User: The target is a low molecular weight phosphatase family protein from Desulfobacterales: MQVTMPKTILFFCTANYYRSRYSELLFNHYAGECGLNWRADSRGILASQHNNPGPIYSVVTDRLEYLGIRTGNDHRYPLQMAEKDLEKADLTIALKQAEHFEMMKQLFPDWAERITYWHIHDIDVEPPEIALPKIDIEILKLVRTLGCDQPK

The starting design is an 83-residue minibinder: QASASAASAAEIAKKASGKSSSYFDLAAEESEEILLKFPAYGMDKKKFKEVVEKLKKLITENPKSASFFRLLLALVLREAERR

Modelled complex:
Amino acid sequence: MQVTMPKTILFFCTANYYRSRYSELLFNHYAGECGLNWRADSRGILASQHNNPGPIYSVVTDRLEYLGIRTGNDHRYPLQMAEKDLEKADLTIALKQAEHFEMMKQLFPDWAERITYWHIHDIDVEPPEIALPKIDIEILKLVRTLGCDQPK
Amino acid sequence: QASASAASAAEIAKKASGKSSSYFDLAAEESEEILLKFPAYGMDKKKFKEVVEKLKKLITENPKSASFFRLLLALVLREAERR
């Protein structure tokens, strides 16, 4: 019996190589620093249709190292999102509404209007030097909302 | 087990938009401006110093609740080092 099982957040982007992977790792770090009983995971809504040169975009791990955040050396490959992932999560966040809402309507129509959408561009529109700090701020706001340092 | 992930997300976002502490919101907004605009427009040194001092003051005055402000200060300081 697990009395204190964490609540879960699912982050997703298209490929699960860059934006959602960064969001997952950064959230888990900040949630740990705040003592929150929340854990993030991530998926790619079309991850199986992408061929990436490795398990995780080096820009993600480079920035986490720059921030002093240890992520280990054994990074998993991108994972394809399934409906079970949406069902298990207590909160689901898509990284870019303009990109992901139509994909959700096509693939997971019962969920498309039930999740939260951010507006973080992929590298085709915005460089990581701009996009990743936007994720930093969104994650900090999120952990604050979930209870970090809030008086009771 | 109940999972209301979409509804819970909307409720969390609604709470965040309307009920946060004014000091927390101001510090976050001012730090966001530095982090996002600095690459394009250069650092406003006066604004940077004001934000850093505000964050340090918030940490000192709220030691039991300072985790968020420490994380935000670390981001602001590291961004200044990159620039």

Where do they meet?

Expert: Binder helices 1 and 3 lie against a mostly helical target surface, with greasy Ile137 and Leu140 among charged residues such as Arg144 and loop residue Asp149. All structures and binding effects here are computed, not measured. Swaps change the binder, and each design is compared with the parent, the best so far.

User: Binder Ala6 has no steady contact, Phe68 touches target Leu140, Arg144 and Asp149, and Arg78 touches target Tyr66 and Leu67. With Ala6→Leu + Phe68→Arg + Arg78→Pro, should we expect improvement?

Expert: No, expect a decline. The complex cannot be modelled reliably. Arginine may repel target Arg144 and proline may disrupt helix 3, but neither is tested alone.

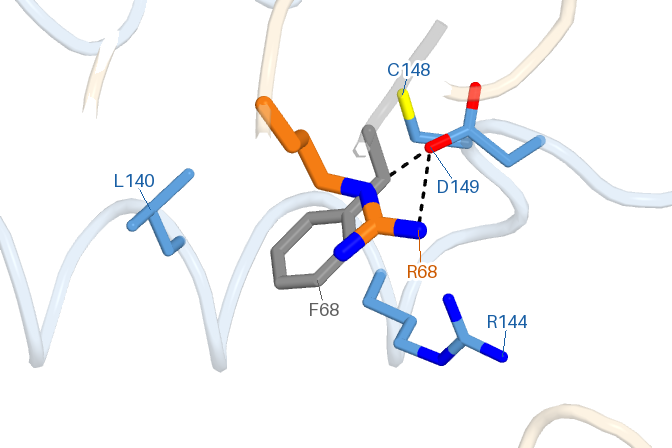
Phe68→Arg near target Leu140, Arg144 and Asp149, with the old side chain gray, the new orange and target residues blue. Here and below, any dashes link polar atoms that lie close in one sampled model; the text counts only contacts that most of the models share.

User: Ile12, on helix 1, touches target Thr145, and Arg78 hydrogen-bonds to target Tyr66. Predict the consequence of Ile12→Tyr + Arg78→Thr for engagement.

Expert: Probably no change. Tyr12 adds target Leu91 and Leu142, while Thr78 still touches Tyr66 and Leu67 without the hydrogen bond. Gain and loss may cancel.

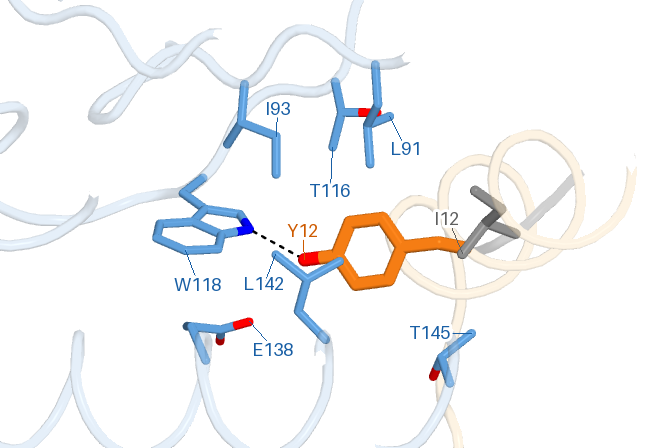
Ile12→Tyr near target Leu91, Leu142 and Thr145.

User: Ser8, on helix 1, has no steady contact. Is Ser8→Phe predicted to bind more strongly?

Expert: No, it appears to bind more weakly. No dependable placement emerges, so contacts cannot explain why.

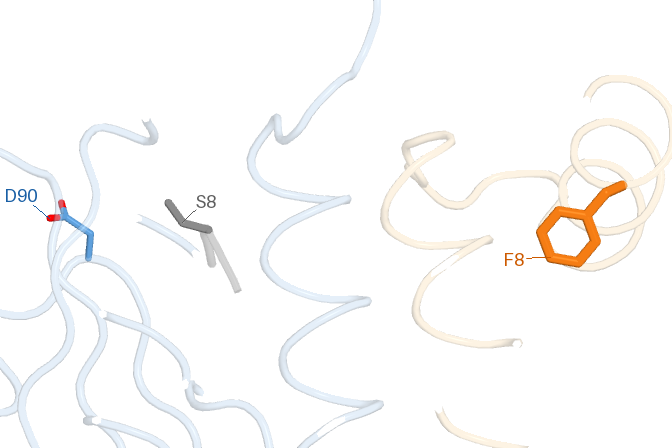
Ser8→Phe laid onto the parent's pose, near target Asp90.

User: Asp25, on helix 1, lacks a partner. Ser67 and Phe68, early in helix 3, make backbone hydrogen bonds to target Asp149. Does Asp25→Asn + Ser67→Thr + Phe68→Tyr sacrifice strength?

Expert: No, predicted strength improves greatly, and this becomes the parent. The binder shifts, and Asn25 hydrogen-bonds to target Arg144. Thr67 adds target Cys34, Cys148 and another bond to Asp149, while Tyr68 keeps the old ring's contacts. Threonine's methyl may improve the fit, but credit belongs to the set.

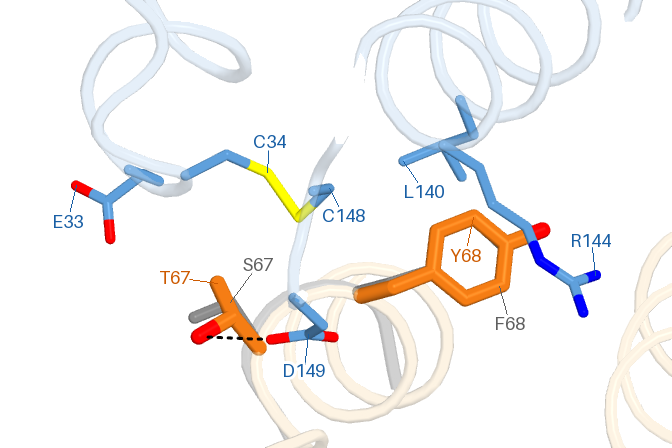
Phe68→Tyr and Ser67→Thr near target Cys34, Leu140, Arg144 and Asp149.

User: Lys14 is unengaged, Ala66 grazes target Asp149, and Leu71, on helix 3, rests against target Tyr30, Glu33 and Leu140. Is Lys14→Tyr + Ala66→Met + Leu71→Phe better, worse or the same?

Expert: Worse, by prediction. Tyr14 hydrogen-bonds to target Trp118 and Glu138, and Met66 still only grazes Asp149. Phe71 reaches target Cys34, which binder Thr67 loses as the pose moves. The new contacts may come at the expense of fit.

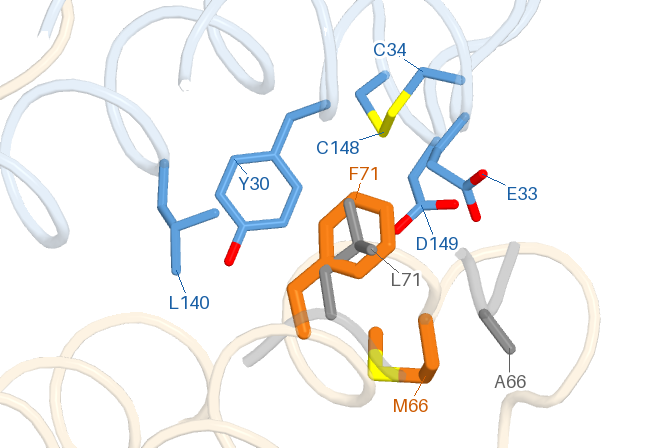
Leu71→Phe and Ala66→Met near target Tyr30, Cys34 and Asp149.

User: Leu35, on helix 1, covers target Ile137, and Ala66 skims Asp149. Should Leu35→Asn + Ala66→Ile improve the binder?

Expert: No, expect a steep decline, with no trustworthy pose. Polar asparagine likely suits greasy Ile137 poorly, though Ile66 may contribute.

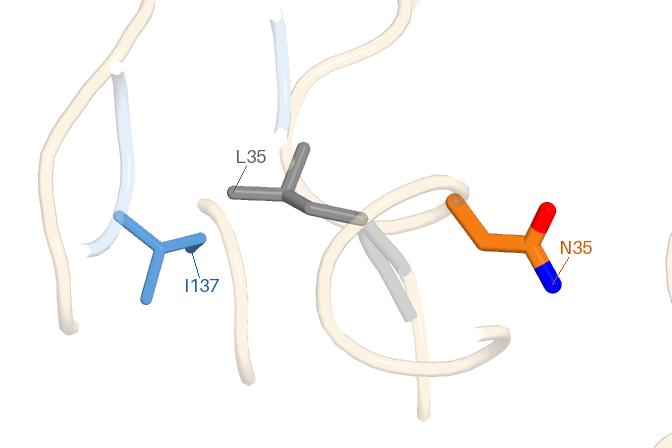
Leu35→Asn near target Ile137.

User: Pro39, late in helix 1, touches target Ile130. What does Pro39→Val do to engagement?

Expert: It probably strengthens it, giving a new parent. Val39 touches target Ile130 and Pro133, and binder Glu79 also reaches Pro133, although binder Glu32 loses its salt bridge to Lys141. Valine plausibly covers this nonpolar patch better and restores a backbone NH to the helix.

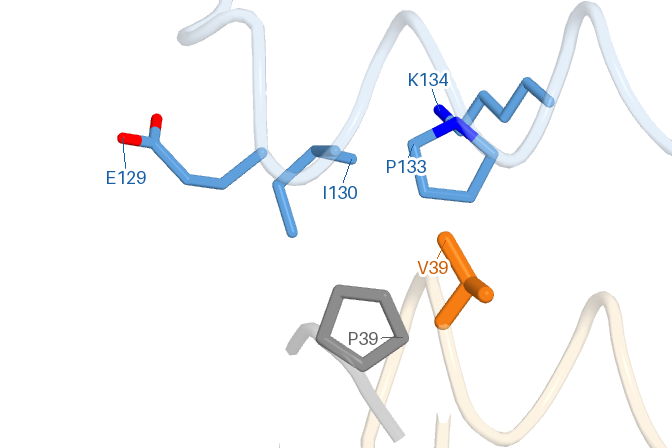
Pro39→Val near target Ile130 and Pro133.

User: Ile12 now has no steady partner, and Tyr68 lies against target Leu140 and Arg144. Is Ile12→Tyr + Tyr68→Gln predicted to bind more strongly?

Expert: No, it appears to bind far more weakly, and its placement is uncertain. Tyr12 is tolerated in an earlier design, so losing the ring at 68 is the likelier cause.

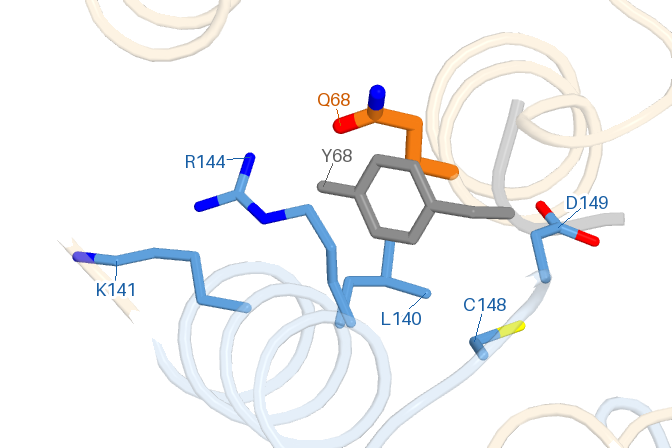
Tyr68→Gln laid onto the parent's pose, near target Leu140 and Arg144.

User: Loop residue Ser65 brushes target Asp149. Arg82, on helix 3, hydrogen-bonds to target Glu129's backbone but sits near positive Arg63. Does Ser65→His + Arg82→His cost strength?

Expert: Yes, predicted strength drops. His65 only brushes target Arg144 and Asp149, and His82 trades the hydrogen bond for contact with target Tyr66. The binder shifts and its Leu35 leaves Ile137, losses that may outweigh any relief from repulsion.

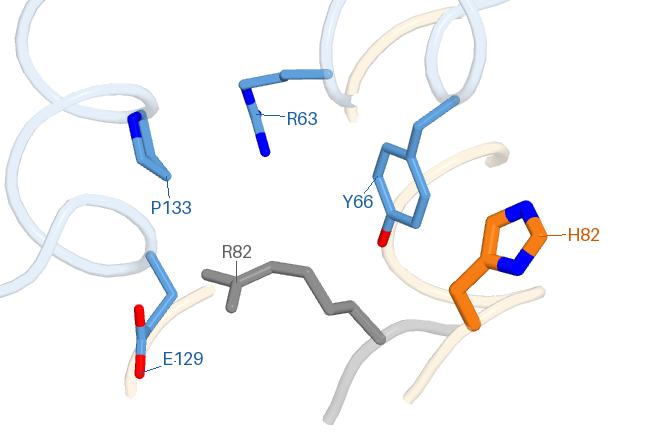
Arg82→His near target Arg63, Tyr66 and Glu129.

User: Leu71 touches target Tyr30, Glu33 and Leu140. Is Leu71→Phe alone better, worse or the same?

Expert: Much worse in the prediction. The ring adds target Cys34, but the pose moves, separating binder Thr67 from Cys34 and binder Leu36 from Lys134. Phenylalanine may be too bulky here.

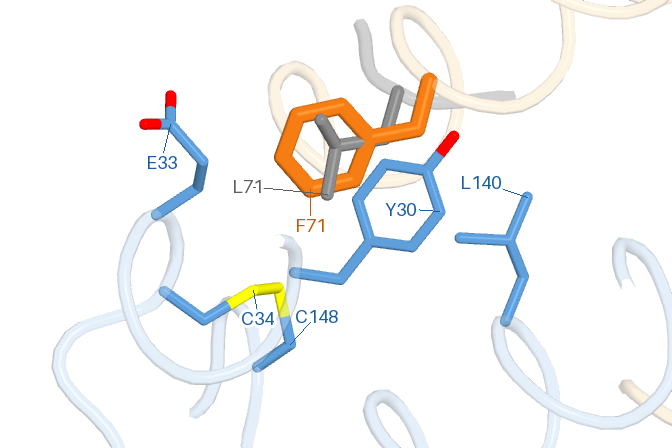
Leu71→Phe near target Tyr30, Glu33, Cys34 and Leu140.

User: Leu75, on helix 3, touches target Asp136 and Leu140. Should we expect Leu75→Arg to help?

Expert: No, expect no meaningful change. Arg75 forms a salt bridge with target Asp136 and a hydrogen bond with Tyr30, but leaves Leu140 and nears positive Arg63 as the binder shifts. These effects may balance.

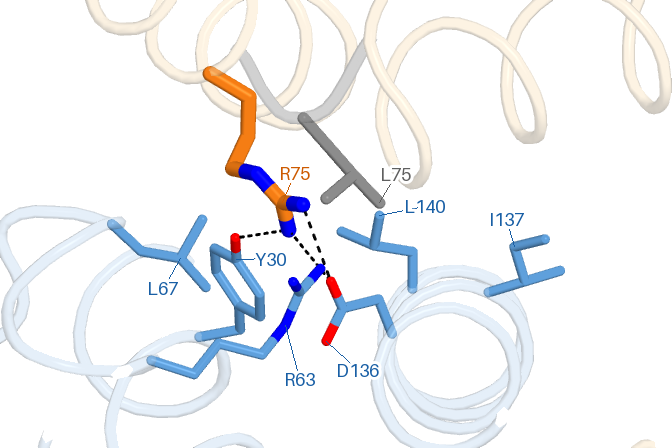
Leu75→Arg near target Tyr30, Arg63, Asp136 and Leu140.

User: Val39 touches target Ile130 and Pro133, Ala40 is unengaged, and Glu79, on helix 3, pairs with target Arg63. Predict the effect of Val39→Ser + Ala40→Ser + Glu79→Tyr.

Expert: Probably weaker engagement. Ser39 loses Ile130, Ser40 finds no partner, and Tyr79 replaces the salt bridge with hydrogen bonds to target Arg63 and Asp136. Either loss could be responsible.

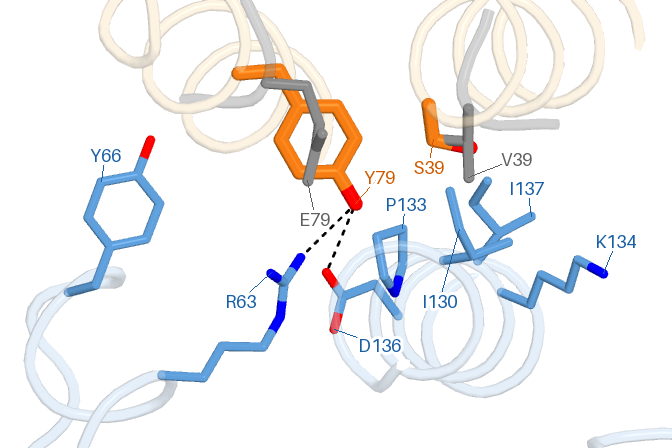
Glu79→Tyr and Val39→Ser near target Arg63, Ile130, Pro133 and Asp136.

User: Ile12 and Gly18, on helix 1, have no steady contacts. Is Ile12→Glu + Gly18→Lys predicted to bind more strongly?

Expert: Yes, it appears to, and it becomes the parent. Neither new residue engages the target, but binder Phe24 gains target Arg144, Asp149 and Gln150, while binder Thr67 loses one bond to Asp149. The effect seems indirect, perhaps because replacing glycine steadies the helix.

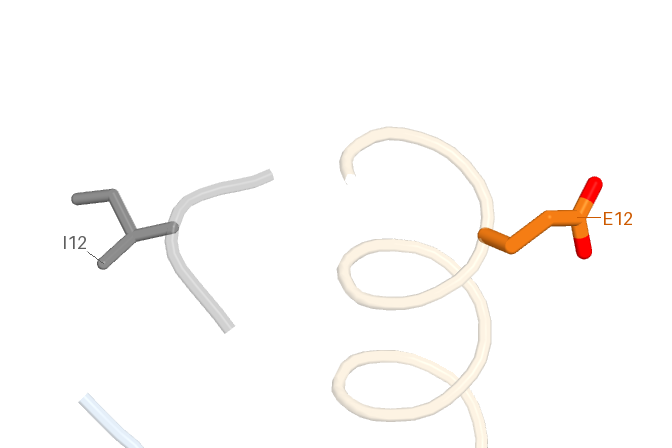
Ile12→Glu, with the old binder laid onto the new pose and no target residue close enough to draw.

User: Thr60, on helix 2, is unengaged, Ser65 touches target Asp149, and Leu75 touches target Asp136 and Leu140. Does Thr60→Lys + Ser65→Gly + Leu75→Lys sacrifice strength?

Expert: Yes, predicted strength falls sharply. Lys60 stays unengaged and Gly65 hardly reaches Asp149. Lys75 pairs with Asp136 near target Arg63, and binder Leu72 loses Leu140. Since arginine at 75 is tolerated, charge alone is an unlikely explanation, and glycine may loosen the loop.

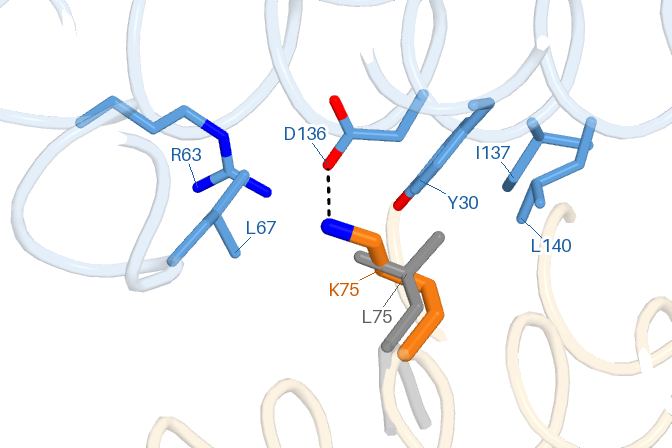
Leu75→Lys near target Arg63, Asp136 and Leu140.

User: In this parent, Leu71 still touches target Tyr30, Glu33 and Leu140. Is Leu71→Phe better, worse or the same here?

Expert: Far worse, as modelled. Phe71 again adds target Cys34, and the other contacts change little. They don't explain so large a drop, though crowding remains plausible.

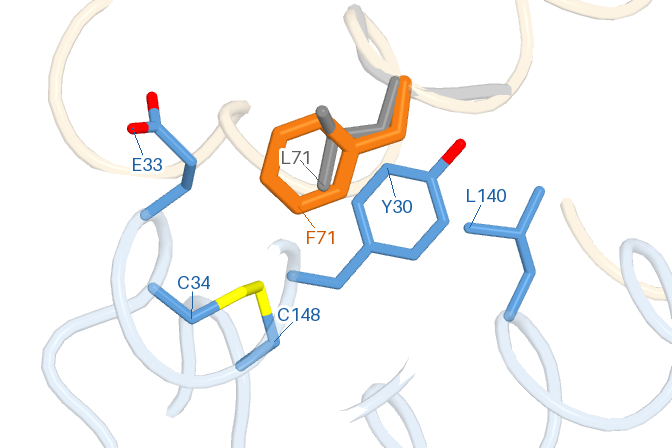
Leu71→Phe near target Tyr30, Cys34 and Leu140.

User: Ala66 skims target Asp149, and Leu71 keeps those same partners. Should we expect improvement from Ala66→Lys + Leu71→Phe?

Expert: No, expect a large decline. Lys66 forms no salt bridge with Asp149, Phe71 adds target Cys34, and binder Leu36 loses Lys134. Phe71 alone could account for the drop.

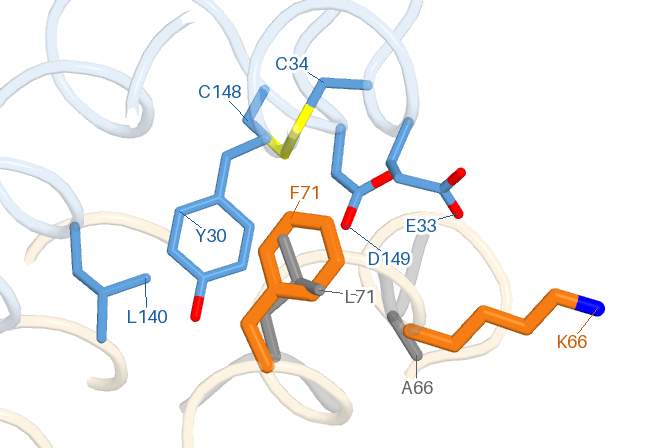
Leu71→Phe and Ala66→Lys near target Tyr30, Cys34 and Asp149.

User: Which design is best overall?

Expert: The one carrying Ile12→Glu + Gly18→Lys + Asp25→Asn + Pro39→Val + Ser67→Thr + Phe68→Tyr, predicted to bind far better than the start: QASASAASAAEEAKKASKKSSSYFNLAAEESEEILLKFVAYGMDKKKFKEVVEKLKKLITENPKSATYFRLLLALVLREAERR

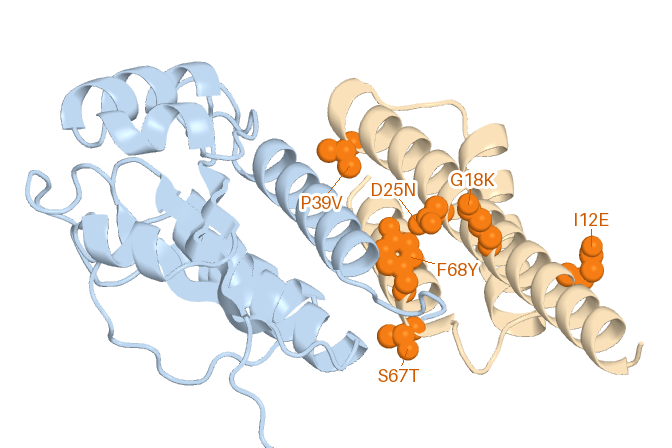
The final complex, with the target pale blue, the binder pale orange and changed side chains as orange spheres.

User: What does this target want from a binder?

Expert: The predictions favor nonpolar coverage with polar anchors around it. On helix 3, that means an aromatic ring at 68 against target Leu140 and Arg144, leucine at 71, and backbone bonds from Thr67 and Tyr68 to target Asp149. Position 75 accepts leucine or arginine, and Glu79 pairs with target Arg63.

On helix 1, they favor greasy Leu35 and Leu36 over target Ile137, and valine at 39 over Ile130 and Pro133. Phe24, Asn25 and Glu32 meet target Arg144 through packing, a hydrogen bond and a salt bridge.

They most clearly disfavor phenylalanine at 71, and also at 8. Losing the ring at 68 or making 35 or 39 polar looks risky too, though those swaps appear only in combinations. Extra contacts alone do not ensure stronger predicted binding.